The target was a DUF7147 domain-containing protein from Bacillaceae, possibly a single domain of it: MNQRVIKLGNGYADFFELMELAVTNQSRLIACFQLETLDDRISLGIVLKPAKHPSTFMPIYLCLEGFKRDSKRVHQFQEFANQEGHTLHTVAVKPLNLFYDDEQYARYLIGLLRSQRVLPPMG

The starting binder was a 114-residue nanobody: QVQLVESGGGLVQVGGSLRLSCVVSGSIPRANFLGWYRQAPGKRREMVADISSEGYTFYAGSVKGRFTISRDNAKKTSYLQMNNVKPEDTGVYYCRLDMIRSYWGQGTQVTVSS

Co-folded model of the target and the binder:
């Protein structure tokens, strides 16, 4: 299964885009997750099943490092996951600034999310 | 269509108490915040208090310990209990419903007199 991180940004409007994707694609929503760095930088993300087209990928939409642990958006996201009946996966991660580029970070993240059973294994 | 109507504003003496109410009509989105914002003349609108659909609260530092936000989801209503009011609490108080977009009420005036 081809899995692809799609970065939405780290601001208020980008969080609303994430929520709109989750709401409009509820039937494809398979996981909600929260990434936490040691210095309280929070990312929020969702995993969707592939669209019905042949040769499509599993998108992982991500708002990267734009939130704090007890912030309004984090609580809103946690409440959304709970209300939709999804386990919110909380995963400790290295901060983005330790990675050379976005592709290196995406590979790290996909591997980590697989090991935490947030994503299905390859294949 | 979502509409918000505030009530309970008025004149209150320094050190007194006042309770504001905000009734939401229409369909409320999931995973929302209901909040209160205020604006004094010549100043920006500022957050006073927010409460999530599950009851988690946020307060501006200037009102912490004096104001209490609560909500009744069955009545689609939020409340702002204002205790020990000060002259700087004077302003127009707006109710806000927040999820994918923000909805605002018309505002209710609170005037603190000495």
């Amino acid at each position: 299964m081809n899995q692809r991180v799609i970065k939405l940004g780290n601001g208020y409007a980008d969080f609303f885009e994430l929520m709109e994707l989750a709401v409009t694609n509820q039937s494809r929503l398979i996981a909600c997750f929260q990434l936490e760095t040691l210095d309280d930088r929070i990312s929020l993300g969702i995993v969707l099943k592939p669209a019905k087209h042949p040769s499509t990928f599993m998108p992982i939409y991500l708002c990267l490092e734009g939130f704090k642990r007890d912030s309004k958006r984090v609580h809103q996201f946690q409440e959304f996951a709970n209300q939709e009946g999804h386990t919110l996966h909380t995963v400790a991660v290295k901060p983005l600034n330790l990675f050379y580029d976005d592709e290196q970070y995406a590979r790290y993240l996909i591997g980590l999310l697989r090991s935490q059973r947030v994503l299905p294994p390859m294949g | 269509q979502v509409q918000l109507v505030e009530s309970g504003g008025g004149l209150v003496q320094v050190g007194g108490s006042l309770r504001l109410s905000c009734v939401v009509s229409g369909s409320i989105p999931r995973a929302n915040f209901l909040g209160w914002y205020r604006q004094a003349p010549g100043k920006r609108r500022e957050m006073v208090a927010d409460i999530s659909s599950e009851g988690y609260t946020f307060y501006a530092g200037s009102v912490k310990g004096r104001f209490t936000i609560s909500r009744d989801n069955a009545k689609k209503t939020s409340y702002l209990q204002m205790n020990n009011v000060k002259p700087e609490d004077t302003g127009v108080y707006y109710c806000r419903l927040d999820m994918i977009r923000s909805y605002w009420g018309q505002g209710t005036q609170v005037t603190v007199s000495s």

The site was mostly helical. It included target Tyr12, Phe16, Met19 and Val23, together with a largely polar stretch from Asp70 to Gln83, and all three nanobody CDR loops reached it. Numbering runs sequentially along each chain and follows no antibody scheme. All structures and binding effects here were computed, not observed. Each mutant was built from, and compared with, the best binder so far, called the parent sequence.

The first mutant combined Tyr56 to Lys in CDR2 with Met99 to Ser and Ser102 to Pro in CDR3, and was a better predicted binder. Lys56 lay against target His75, as the tyrosine had. Met99 had only grazed the target, whereas Ser99 made a backbone hydrogen bond to target Gln76, and Pro102 added nonpolar contact with target Phe16. Target Lys72 gained a hydrogen bond from framework Tyr37 and no longer sat near the like charge of binder Arg96. No single mutation could be credited, and all three were carried forward.

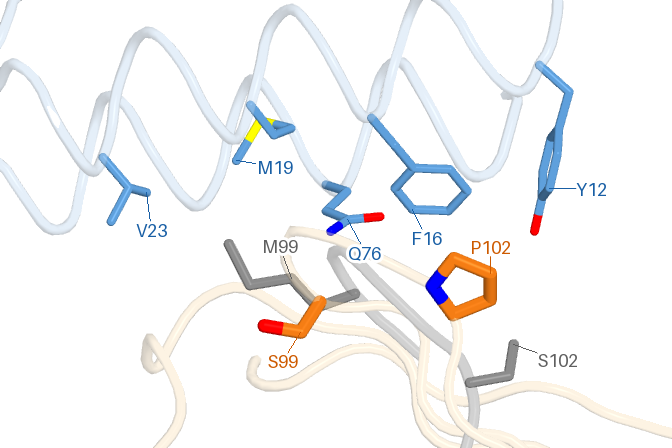
Met99 to Ser and Ser102 to Pro near target Phe16 and Gln76, with old side chains gray, new ones orange and target residues blue. Throughout, dashed lines are the polar contacts of just the one model drawn; a bond that most other predictions lack is treated as absent in the text.

Lys56 to His, Phe58 to His and Asp98 to Met were together predicted to weaken binding greatly, leaving no reliable binding mode. In the parent sequence, CDR3 Asp98 formed a salt bridge with target Arg73 and a hydrogen bond with target Tyr12, and neutral methionine could not be expected to replace either. The histidines also altered the CDR2 surface covering target His75. The mutant was dropped.

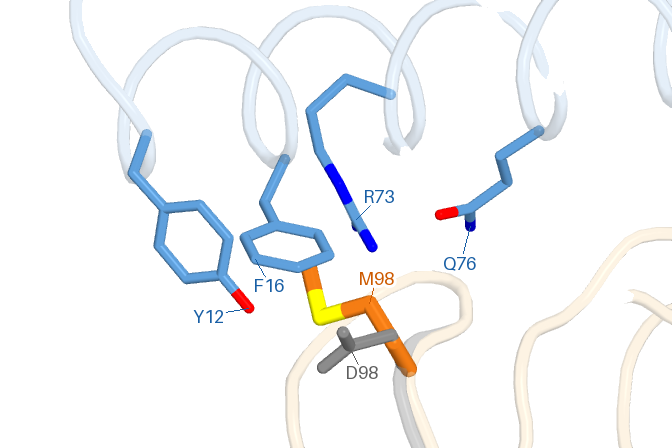
Asp98 to Met, overlaid on the parent pose, with target Tyr12, Phe16, Arg73 and Gln76.

With Arg30 to Thr, Ser52 to Glu and Arg96 to Val, predicted affinity decreased sharply, and the complex could not be modelled with confidence. Arg30 in CDR1 had hydrogen-bonded to the backbone of target Gln83, Ser52 to target Glu79, and Arg96 to target Tyr12. Glu52 would put a negative charge beside another, and Val96 has no side-chain donor, so either may have contributed. None was kept.

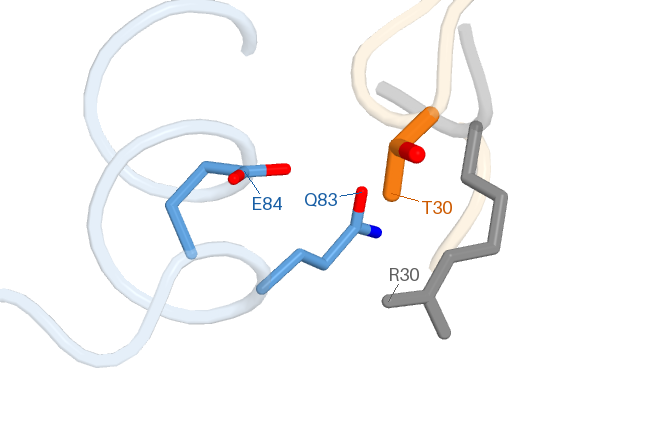
Arg30 to Thr, overlaid on the parent pose, with target Gln83 and Glu84.

Ser53 to Thr, alone in CDR2, was predicted to be advantageous. The backbone hydrogen bond to target Glu79 remained, while the serine's side-chain bonds to target Glu79 and Gln83 disappeared. The contacts therefore did not explain the gain, though the branched threonine may have steadied the loop. This mutant became the parent sequence.

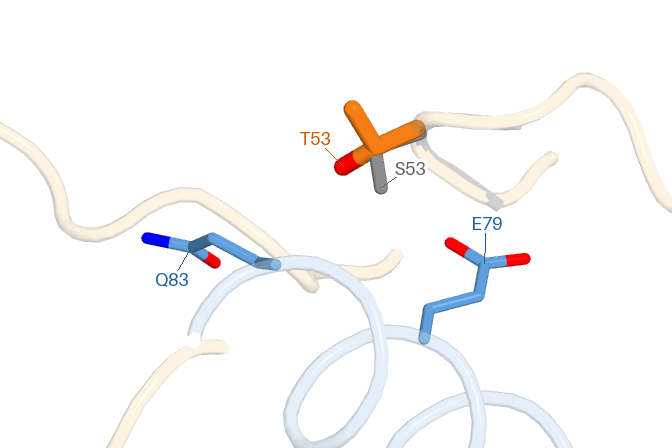
Ser53 to Thr beside target Glu79 and Gln83.

Phe33 to Tyr, Asp98 to Glu and Ser99 to Gly gave a far poorer predicted binder with no dependable pose. Phe33 in CDR1 had rested against target Lys72, His75 and Gln76, where an added hydroxyl might not fit. Glu98 kept the charge but would reach further than the aspartate that met target Arg73, and glycine might loosen the backbone bonded to target Gln76. These seemingly modest mutations were discarded.

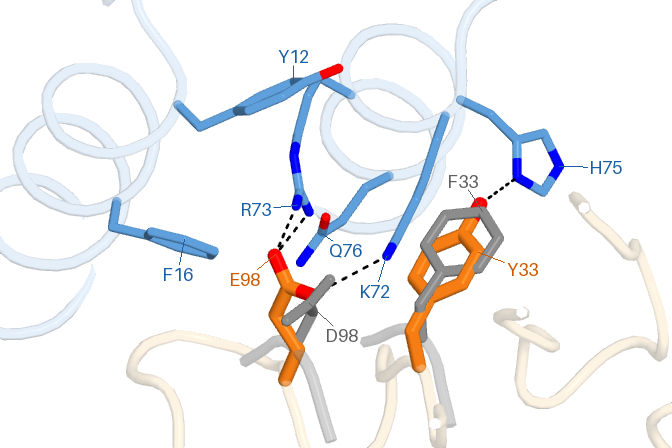
Asp98 to Glu and Phe33 to Tyr with target Tyr12, Lys72, Arg73, His75 and Gln76.

On its own, Ala31 to Leu was predicted to be severely damaging, and the binding mode became uncertain. This CDR1 alanine sat against target Glu79 and Phe80 while its backbone hydrogen-bonded to target Gln76. Such a close approach to the helix probably left no room for leucine. Alanine stayed.

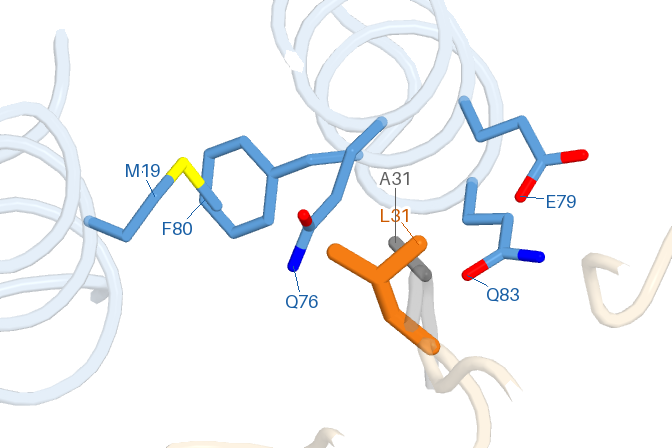
Ala31 to Leu among target Gln76, Glu79, Phe80 and Gln83.

Predicted affinity fell steeply for Pro29 to Glu, Phe33 to Glu and Phe58 to Pro, and no convincing complex emerged. Pro29 had touched target Val23, a poor partner for a carboxylate. Both phenylalanines had covered target Lys72 and His75, and the nearby positive charge evidently did not let Glu33 rescue this combination. The parent sequence was retained.

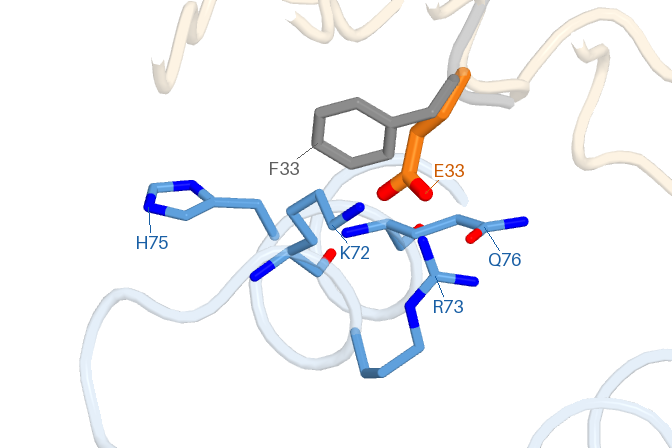
Phe33 to Glu, overlaid on the parent pose, with target Lys72, Arg73, His75 and Gln76.

The mutant carrying Arg30 to Asn, Phe58 to His and Arg96 to Lys was a much poorer predicted binder, without a trustworthy pose, and was set aside. Arg30 had leaned on target Gln83, and Phe58 on target Ser71, Lys72 and His75. Histidine offers a smaller, more polar ring, and Lys96 might miss the hydrogen bond to target Tyr12 despite keeping the charge.

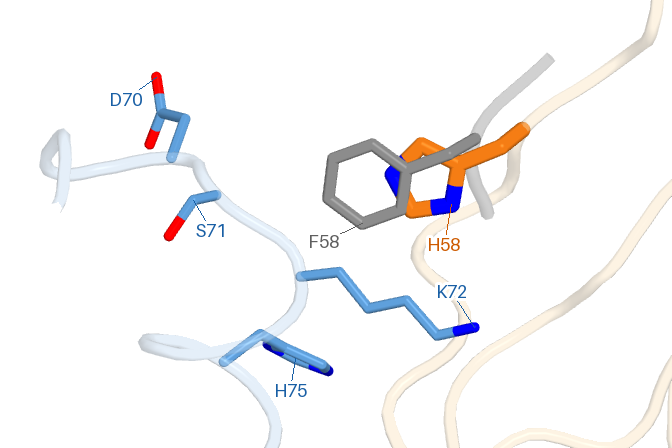
Phe58 to His beside target Asp70, Ser71, Lys72 and His75.

Asp50 to Thr, Arg96 to Tyr and Ile100 to Arg were predicted to weaken binding drastically, with no credible placement of the nanobody. Thr50 could not supply the aspartate's salt bridge to target Lys72, and Tyr96 changed the partner of target Tyr12. Arg100 brought a charge to where isoleucine had met target Met19, Glu20 and Val23, a partly nonpolar patch. The set was not adopted.

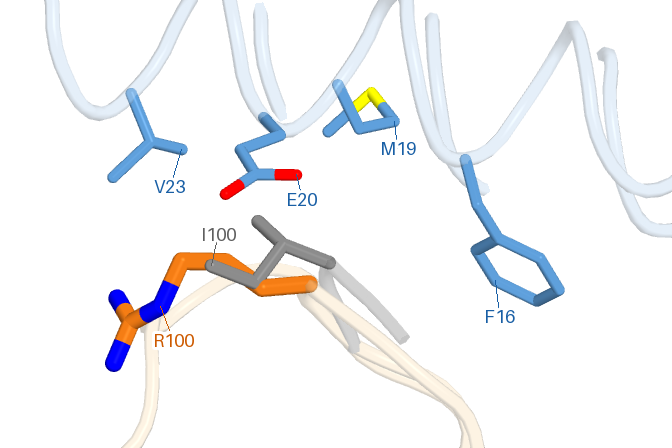
Ile100 to Arg, overlaid on the parent pose, with target Phe16, Met19, Glu20 and Val23.

Ile100 to Val was predicted to be tolerated, with essentially no change in binding. Valine reached the same target Met19, Glu20 and Val23, suggesting that isoleucine's extra carbon was dispensable. Binder Arg30 lost its contact with target Gln83 at little apparent cost. The parent sequence kept Ile100.

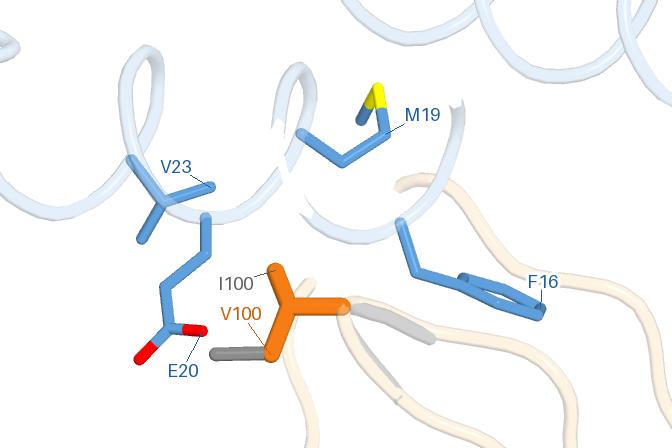
Ile100 to Val facing target Phe16, Met19, Glu20 and Val23.

Combining Lys56 to Ser, Ser99 to Tyr and Arg101 to Met caused a large decrease in predicted affinity and left the pose unresolved. Lys56 by now formed a salt bridge with target Asp70 as well as touching target His75, and serine is short and uncharged. Tyr99 may have crowded the backbone approach to target Gln76, while Arg101 had only brushed target Phe16. All three were rejected.

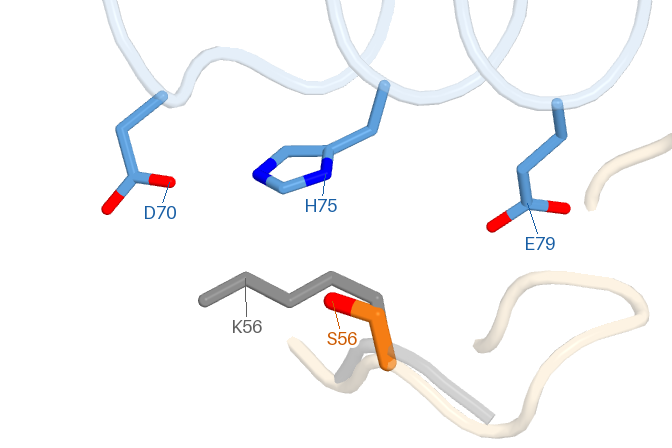
Lys56 to Ser, overlaid on the parent pose, with target Asp70, His75 and Glu79.

Lys56 to Gln, Phe58 to His and Ile100 to Leu were predicted to be highly damaging, again without a reliable pose, and were dropped. Gln56 lacked the charge for target Asp70, and Leu100 changed the shape presented to target Met19 and Val23. Every mutant containing His58 had fared badly, which suggested that phenylalanine suited target Lys72 and His75 better, although His58 was never tested alone.

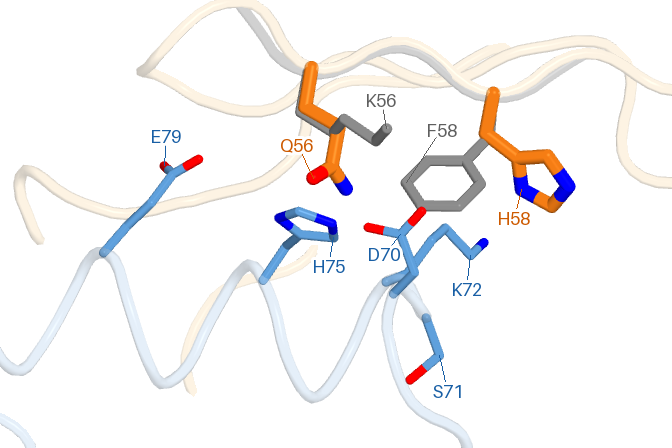
Phe58 to His and Lys56 to Gln, overlaid on the parent pose, with target Asp70, Ser71, Lys72 and His75.

A far poorer predicted binder, with no well-defined complex, resulted from Phe33 to Gln, Lys56 to Tyr and Asp98 to Glu. Tyr56 had been compatible with the starting pose, so suspicion fell more on the missing ring over target Lys72 and Gln76, or the longer acid at target Arg73. The parent sequence was unchanged.

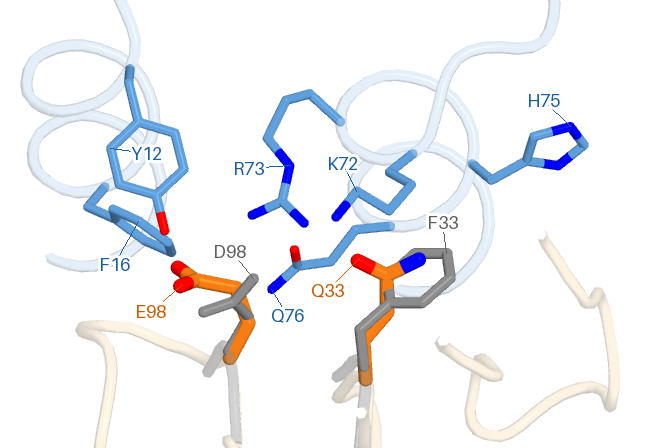
Asp98 to Glu and Phe33 to Gln, overlaid on the parent pose, with target Tyr12, Lys72, Arg73, His75 and Gln76.

Ile28 to Val, Pro29 to Leu and Ile100 to Val were predicted to strengthen binding. Position 28 made no lasting contact before or after. Pro29 had touched target Val23, whereas Leu29 packed against the aromatic ring of target Phe80. Val100 kept only its contact with target Val23, and binder Phe58 picked up target Asp70. Since Val100 alone had been neutral, the new nonpolar pairing in CDR1 was a plausible but unisolated cause. All three entered the parent sequence.

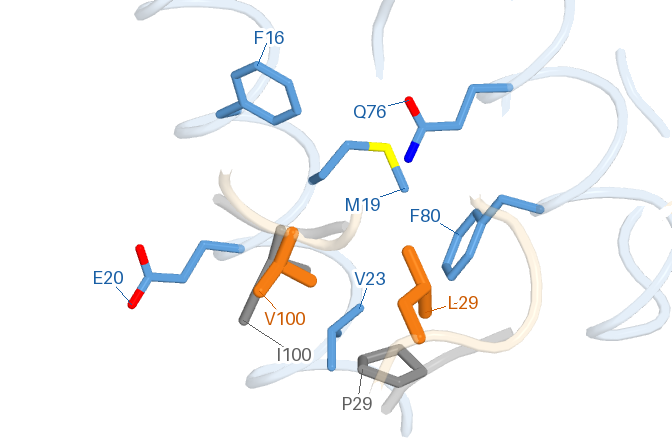
Ile100 to Val and Pro29 to Leu with target Met19, Glu20, Val23 and Phe80.

For Leu29 to Gln, Arg96 to Leu and Asp98 to Ala, predicted affinity decreased heavily and no confident model was obtained. The mutations put a polar group against target Phe80 and removed the side chains that bonded to target Tyr12 and Arg73. They were not carried forward.

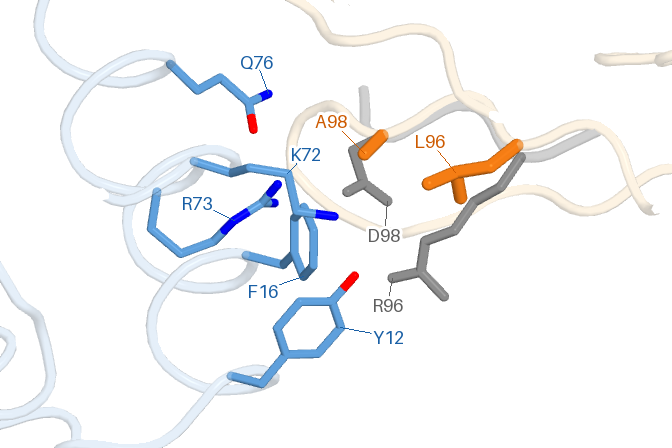
Asp98 to Ala and Arg96 to Leu, overlaid on the parent pose, with target Tyr12, Phe16, Arg73 and Gln76.

Glu54 to His in CDR2 was predicted to weaken binding greatly. It removed a negative charge near target Glu79 and kept both packing and a backbone hydrogen bond with that residue. However, the hydrogen bond to target Asn82 was lost, as was the backbone bond from binder Thr53 to target Glu79. Those bonds apparently mattered more than relieving the repulsion, and Glu54 stayed.

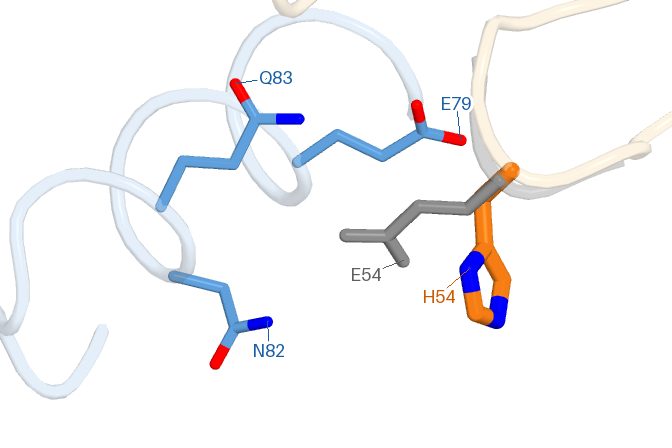
Glu54 to His beside target Glu79, Asn82 and Gln83.

The best design overall carried Val28, Leu29, Thr53, Lys56, Ser99, Val100 and Pro102. It was a far better predicted binder than the starting nanobody, with a moderately confident modelled interface: QVQLVESGGGLVQVGGSLRLSCVVSGSVLRANFLGWYRQAPGKRREMVADISTEGKTFYAGSVKGRFTISRDNAKKTSYLQMNNVKPEDTGVYYCRLDSVRPYWGQGTQVTVSS

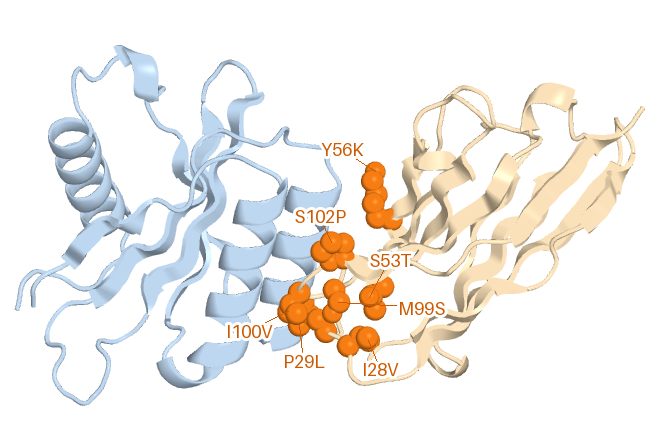
The final complex, with the target pale blue, the binder pale orange and side chains that differ from the start as orange spheres.

The predictions favored a binder that matched the target's charges, with Asp50 at target Lys72, Asp98 at target Arg73 and Lys56 at target Asp70. They favored phenylalanines at binder positions 33 and 58 over target Lys72 and His75, and nonpolar Leu29, Val100 and Pro102 against target Phe80, Val23 and Phe16, respectively. Hydrogen bonds ran from binder Arg96 and Asp98 to target Tyr12, from Ser52 and the backbones of Thr53 and Glu54 to target Glu79, and from Glu54 to target Asn82. Small residues at binder positions 31 and 99 appeared to suit the backbone approach to target Gln76.

The clearest changes to avoid were the bulk of leucine at position 31 and histidine in place of Glu54, each predicted to be damaging alone. The predictions also disfavored replacing binder Phe33, Phe58, Arg96 or Asp98, even conservatively, although that evidence came only from mutants with several mutations.